The target is a DUF190 domain-containing protein from Acidianus.

Target sequence: MFSVKLLVLEDPGRLRDVFYSIEGILANICKPIRLGASYICSVSKNTLISAYLSGNLKNFQLIIEIESEDAEELTTTLDRIINELKSKGIHITLFNTSTTSL

Starting nanobody, numbered sequentially along the chain: EVQLVESGGGLVQAGGSLRLSCAASGFTVDDLTIYWYRQAPGKQRVVVASILYGDLTIYSNSVKGRFTISRDNAKNTVYLQMNSLKPEDTAVYYCARPTGYIDGTPKHWGQGTQVTVSS

Predicted structure:
Amino acid sequence: MFSVKLLVLEDPGRLRDVFYSIEGILANICKPIRLGASYICSVSKNTLISAYLSGNLKNFQLIIEIESEDAEELTTTLDRIINELKSKGIHITLFNTSTTSL
Amino acid sequence: EVQLVESGGGLVQAGGSLRLSCAASGFTVDDLTIYWYRQAPGKQRVVVASILYGDLTIYSNSVKGRFTISRDNAKNTVYLQMNSLKPEDTAVYYCARPTGYIDGTPKHWGQGTQVTVSS
Repeated sequence: MFSVKLLVLEDPGRLRDVFYSIEGILANICKPIRLGASYICSVSKNTLISAYLSGNLKNFQLIIEIESEDAEELTTTLDRIINELKSKGIHITLFNTSTTSL
Repeated sequence: EVQLVESGGGLVQAGGSLRLSCAASGFTVDDLTIYWYRQAPGKQRVVVASILYGDLTIYSNSVKGRFTISRDNAKNTVYLQMNSLKPEDTAVYYCARPTGYIDGTPKHWGQGTQVTVSS
């Protein structure tokens, strides 16, 4: 199982707009289901995307996590998400992730 | 015109090493996703390594710990360092880039380079 987390770096005033953009980006890839303060989106049997707000007072953050058992699916899914975010001017960083298989 | 040209393949004994190069022209490799695939005789092409935005690297389980993907933006080239080679690594190796994002389907391909690992 591979896991990669992306951290969305946006001002709090843009958070609602970013949520709408993230949902739309996920809808291009899979069909997101909202569960509370998160979205869950199954790309395939092998690949799952979750996007969630951290309500931690240390950091207000939107985290997008991609988990996959397939290296190609992980790469393709990450590439799609990263390019969609960049095209919308949404700033991201890699969130201290392991890129190796489990 | 977009081109990817693989080189560095050859015949090597098991336990040996090779470094493959993927020279790109017509585009820059900087921050783009680049894949290394291989196709063993009678098999489909499968990914073995990829490098993404921010130099994030992903490896298949069969090569993890033995292969290292990297890029040199000054030379517009992506490398695959292959160590501890096994006969099962015998294949034609291809580098590829994405050509579209709608269905995640690749890819502009190079011509391939043969790697043969003797036991």

All structures and effects on binding described here are computed predictions, not laboratory measurements.

Trial 1 makes the edit T33R in CDR1 of the starting design, our initial reference. The binder's T33 lies against target D79 and hydrogen-bonds to it. Computed binding goes down sharply. The variant has no reliable placement on the target. Arginine can pair with aspartate, but it is probably too long for a spot where threonine already reaches its partner.

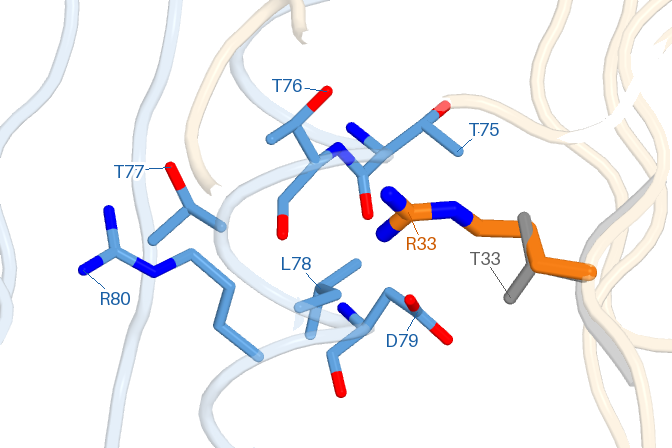
T33R overlaid on the earlier pose near target T75, T76 and D79, with the old side chain gray, the new one orange and target residues blue. Each close-up shows one of several predicted models, with close polar atoms joined by dashes; the text counts only contacts that most of the models share.

Trial 2 is I58S in CDR2, where the isoleucine rests against target F2, A71, L74 and T75. The edit is strongly disfavored by the calculation, and the binding geometry becomes uncertain. A small, polar serine likely leaves this mostly nonpolar patch uncovered.

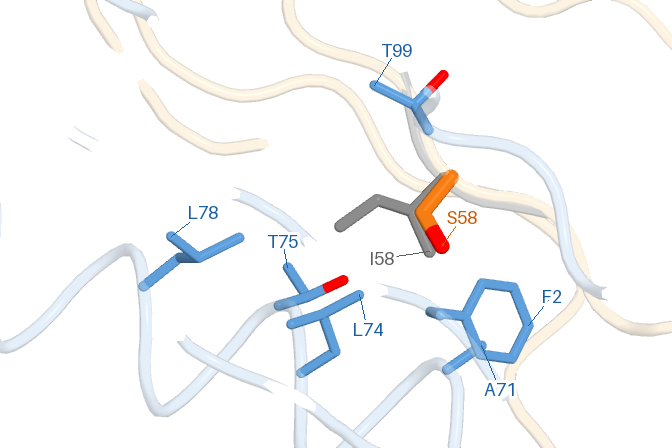
I58S overlaid on the earlier pose, beside target F2, A71, L74 and T75.

In trial 3, Y101T replaces a CDR3 tyrosine that only grazes target R80 and N83. The variant underperforms in silico by a wide margin, with no dependable pose. Such light contacts do not explain so large a loss, though the ring may help support the loop.

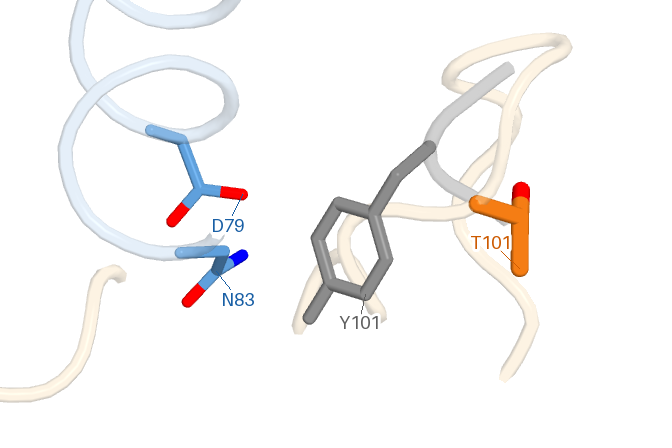
Y101T with target D79 and N83.

Trial 4, I58Q, returns to the isoleucine covering target F2, A71, L74 and T75. It is computed to be highly unfavorable. No convincing complex emerges. Glutamine has more bulk than serine, so the loss with both suggests that nonpolar character matters here.

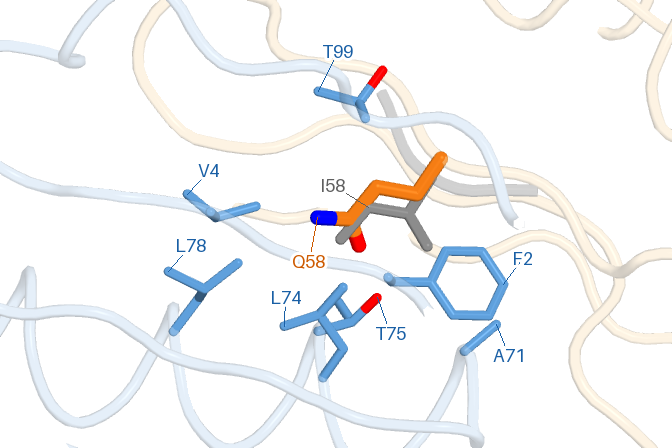
I58Q superimposed on the earlier pose, among target F2, V4, A71, L74 and T75.

Trial 5 makes Y53W in CDR2, where the tyrosine leans on target I82 and K86. Computed binding goes up, and this variant becomes the reference. W53 keeps both helix contacts and also reaches I92, T93 and L94 on a target strand. The larger ring plausibly buries more surface by bridging helix and strand. Elsewhere, binder V47 loses contact with target A71, and binder I102 loses a backbone hydrogen bond to target R80.

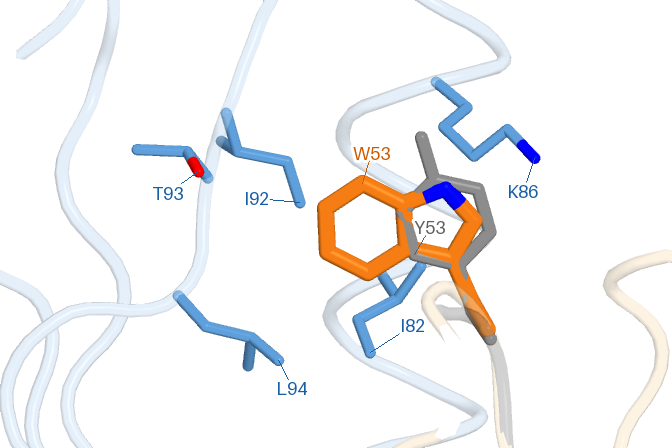
Y53W with target I82, K86, I92, T93 and L94.

Trial 6 is P98F, at a CDR3 proline that just brushes target D79. The edit is disfavored by the calculation. Phenylalanine touches that aspartate no more firmly, so it may give up proline's backbone restraint for nothing in return.

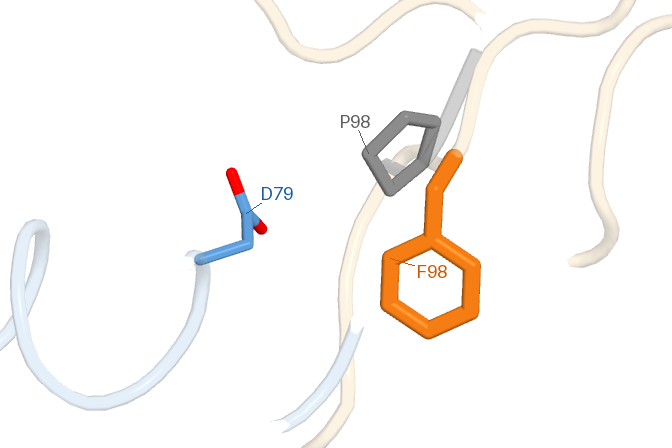
P98F next to target D79.

Trial 7, I58Y, puts an aromatic ring where the reference's isoleucine meets target A71, L74 and T75. Computed binding goes down steeply, and the binder cannot be placed with confidence. Together with serine and glutamine, tyrosine points to a snug site suited to a medium-sized aliphatic side chain.

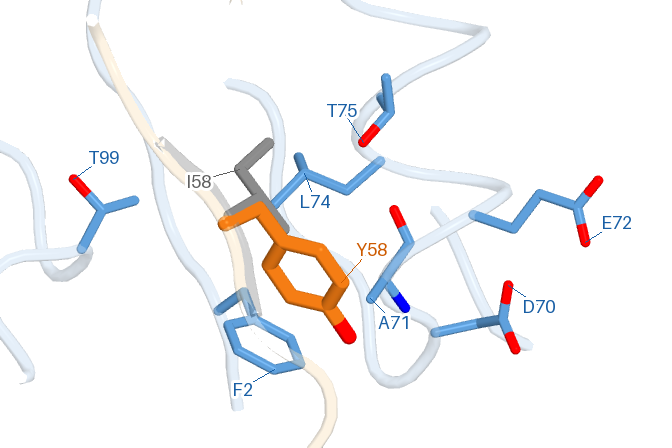
I58Y overlaid on the earlier pose, near target F2, A71, E72, L74 and T75.

In trial 8, L32K changes a CDR1 leucine that has no consistent contact with the target. Computed binding is essentially unchanged, and the reference keeps its leucine. The lysine finds no partner either, which probably explains why the charge is tolerated.

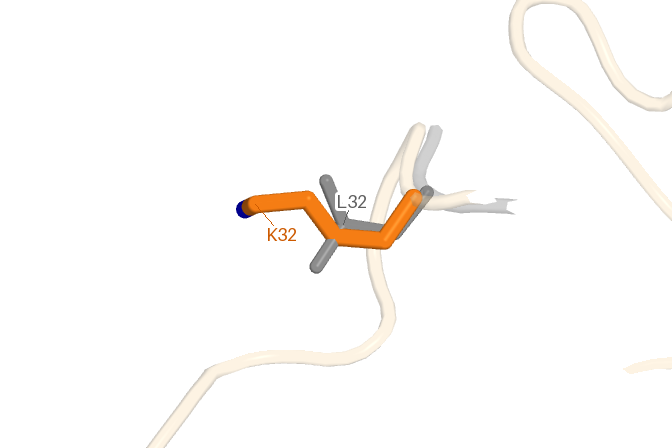
L32K, with no target residue near enough to show.

Trial 9 is I102R in CDR3. In the current reference, this isoleucine has no lasting hold on the target. The variant outperforms the reference in silico and replaces it, now carrying Y53W+I102R. The new arginine only skims target R80, while binder V47 regains contact with target A71. These contacts do not clearly account for the gain.

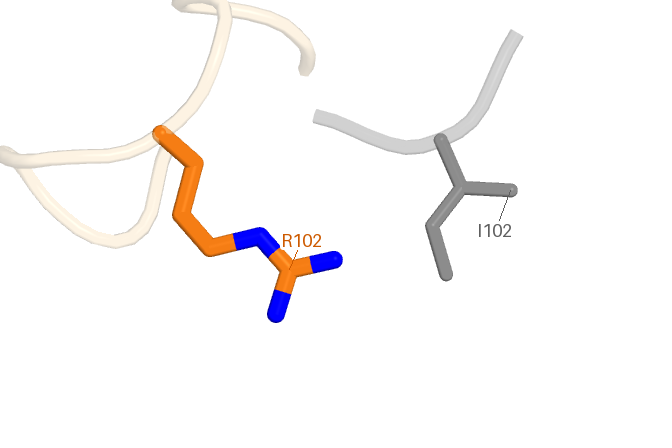
I102R, with the earlier binder overlaid on the new pose and no target residue close enough to draw.

Trial 10 makes T105H at a CDR3 threonine in marginal contact with target T76. The edit is computed to be about neutral and is not kept. Histidine settles more fully against target T76, a reminder that added contact need not improve predicted binding.

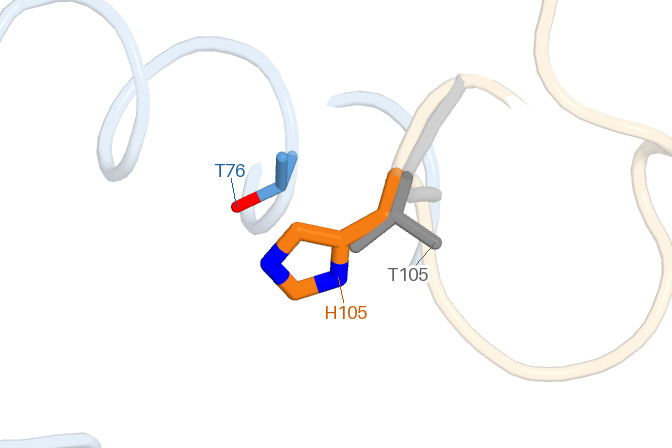
T105H beside target T76.

Trial 11 combines G54Q+T99V+P106N. The binder's G54, in CDR2, lightly touches target L94, while its T99 and P106, in CDR3, have no regular target partners. The combination is computed to be favorable, and all three edits join the reference. Q54 hydrogen-bonds to target T93 and to the backbone of target L94, whereas binder V99 and N106 remain unengaged. In addition, binder W53 now reaches target L6, and binder Y101 lies against target N83 and E84. Glutamine's amide suits the polar groups of a strand and offers a plausible explanation, but no edit is tested alone, and the other two could act by reshaping CDR3.

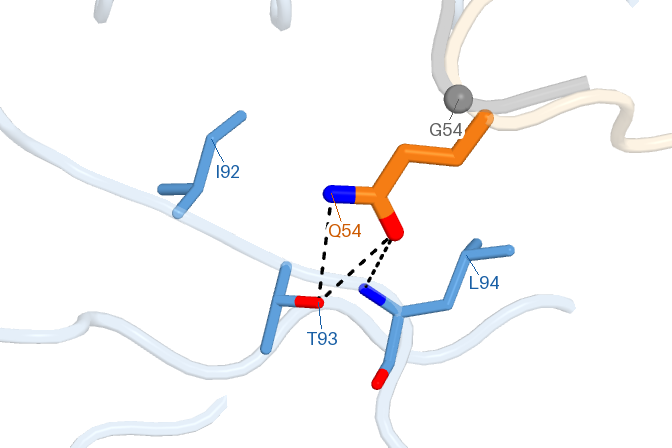
G54Q with target I92, T93 and L94.

Trial 12 is Y35R+Y101N+R102K. In the reference, Y35 of CDR1 rests on target T75, Y101 covers target N83 and E84, and R102 grazes target R80. This set is heavily disfavored by the calculation and yields no trustworthy pose. Removing two interface rings is a likely cost, although the edits cannot be judged separately.

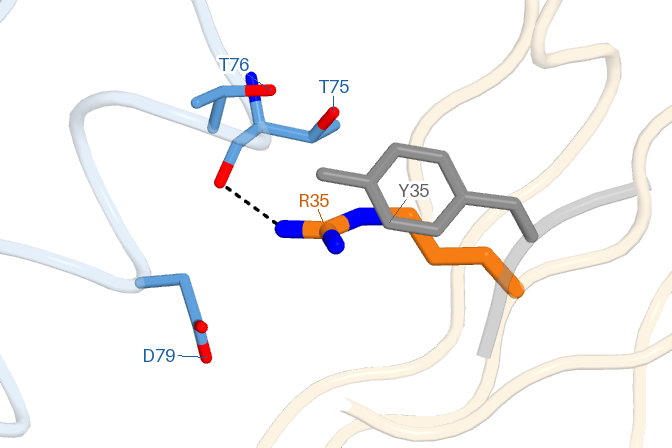
Y35R with target T75, T76 and D79.

Trial 13, D30S, alters a CDR1 aspartate with no persistent target contact. Computed binding stays about level, so the reference stands. Serine also remains out of contact, suggesting that this charge matters little to the interface.

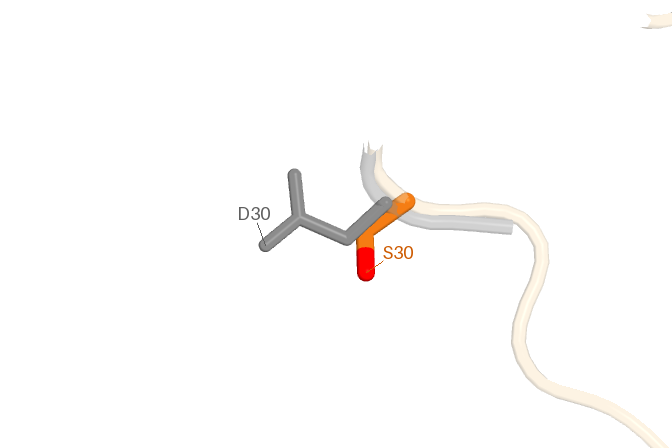
D30S, with no target residue within drawing range.

In trial 14, S50L replaces a CDR2 serine that sits against target T75 and hydrogen-bonds to it. Computed binding goes down a long way, and the arrangement of the complex is left in doubt. Leucine's side chain cannot make that hydrogen bond and probably crowds the target helix.

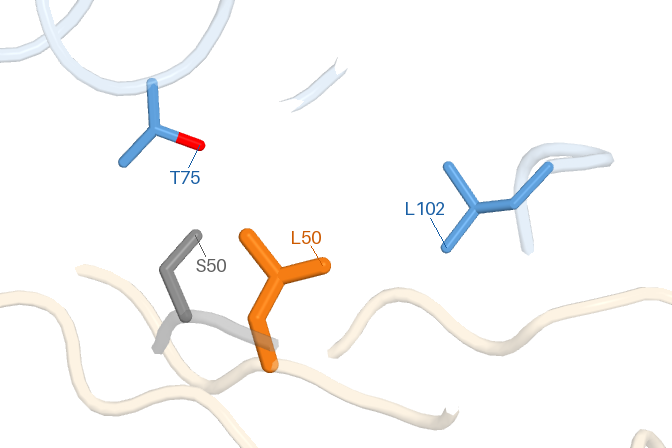
S50L with target T75 and L102.

Trial 15 joins W53M+I58Q+K107R. W53 spans target L6, I82, I92, T93 and L94, I58 contacts target A71, L74 and T75, and K107 of CDR3 now only brushes target E72. In silico, the variant greatly underperforms the reference. It has no reliable pose from which to read contacts. I58Q alone causes a large predicted loss in trial 4 and may suffice here, so we learn little about the other two edits.

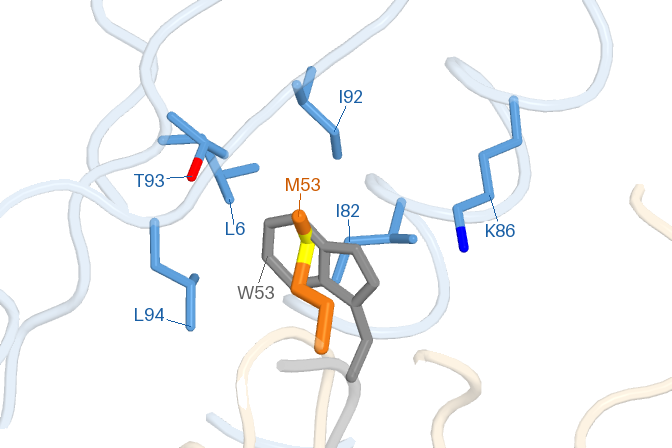
W53M among target L6, I82, K86, I92, T93 and L94.

Trial 16, P98L, revisits the proline in faint contact with target D79. The edit is computed to be unfavorable. Leucine does press against target D79, which also gains a hydrogen bond from binder Y35 and contact with binder Y101. That second tyrosine adds a backbone hydrogen bond to target R80 but leaves target E84. The added contacts do not explain a decline. Since phenylalanine also falls short, proline's restraint on the loop may be what counts.

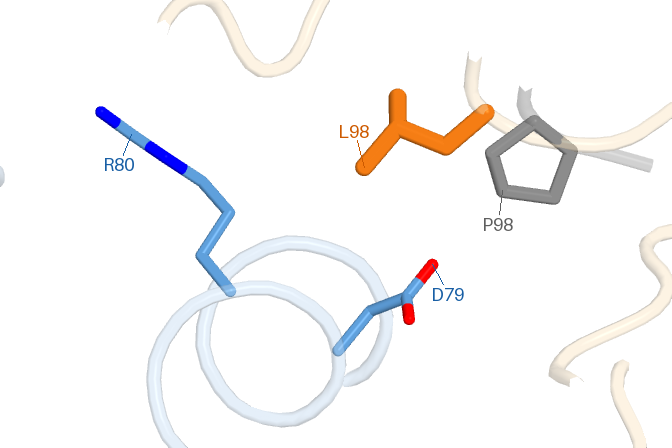
P98L near target D79 and R80.

Trial 17 is S50K+Q54R+Y101L. S50 hydrogen-bonds to target T75, Q54 does so to target T93 and the L94 backbone, and Y101 lies on target N83 and E84. The set is strongly disfavored by the calculation, with no well-defined complex. Earlier single edits suggest that binder positions 50 and 101 are both sensitive, but the loss cannot be assigned to any one change.

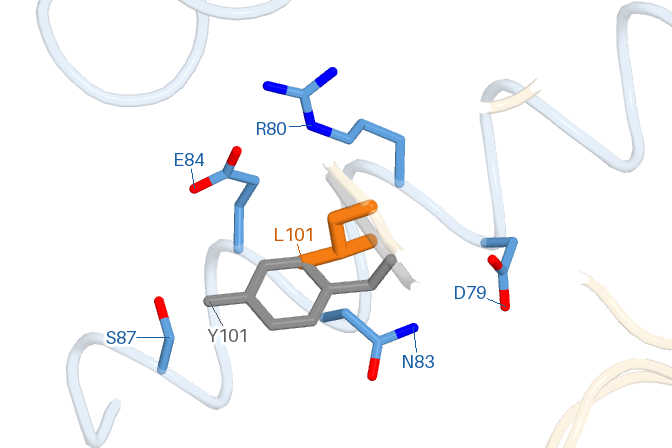
Y101L overlaid on the earlier pose, near target R80, N83, E84 and S87.

The best design overall is the reference from trial 11, carrying Y53W+G54Q+T99V+I102R+P106N. It far outperforms the starting design in silico, and its interface is predicted with confidence.

Final sequence: EVQLVESGGGLVQAGGSLRLSCAASGFTVDDLTIYWYRQAPGKQRVVVASILWQDLTIYSNSVKGRFTISRDNAKNTVYLQMNSLKPEDTAVYYCARPVGYRDGTNKHWGQGTQVTVSS

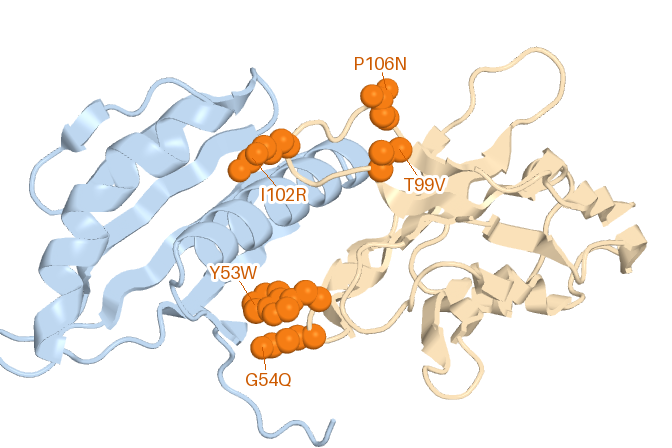
The whole final complex, with the target pale blue, the binder pale orange and side chains that differ from the start as orange spheres.

The predictions favor a binder that covers the target helix from A71 onward and extends onto the neighboring strands, chiefly through CDR2. At binder position 53 they favor tryptophan, bridging target I82 to L6 and I92 through L94. Position 58 calls for a medium-sized aliphatic residue, with isoleucine preferred over serine, glutamine and tyrosine. Glutamine at 54 supplies hydrogen bonds to the target strand, although its predicted benefit is seen only alongside T99V and P106N.

Against the helix, the predictions favor small hydroxyl side chains at binder positions 33 and 50, paired with target D79 and T75 respectively. In CDR3 they favor proline at 98, tyrosine at 101 and, for unclear reasons, arginine at 102. Binder Y35, Y37, V47, L52 and L56 complete the modelled interface, but none is edited alone. The changes to avoid are long or bulky residues at binder positions 33 and 50, polar or aromatic ones at 58, and loss of P98 or the Y101 ring. The edits tried at binder positions 30, 32 and 105 make little computed difference.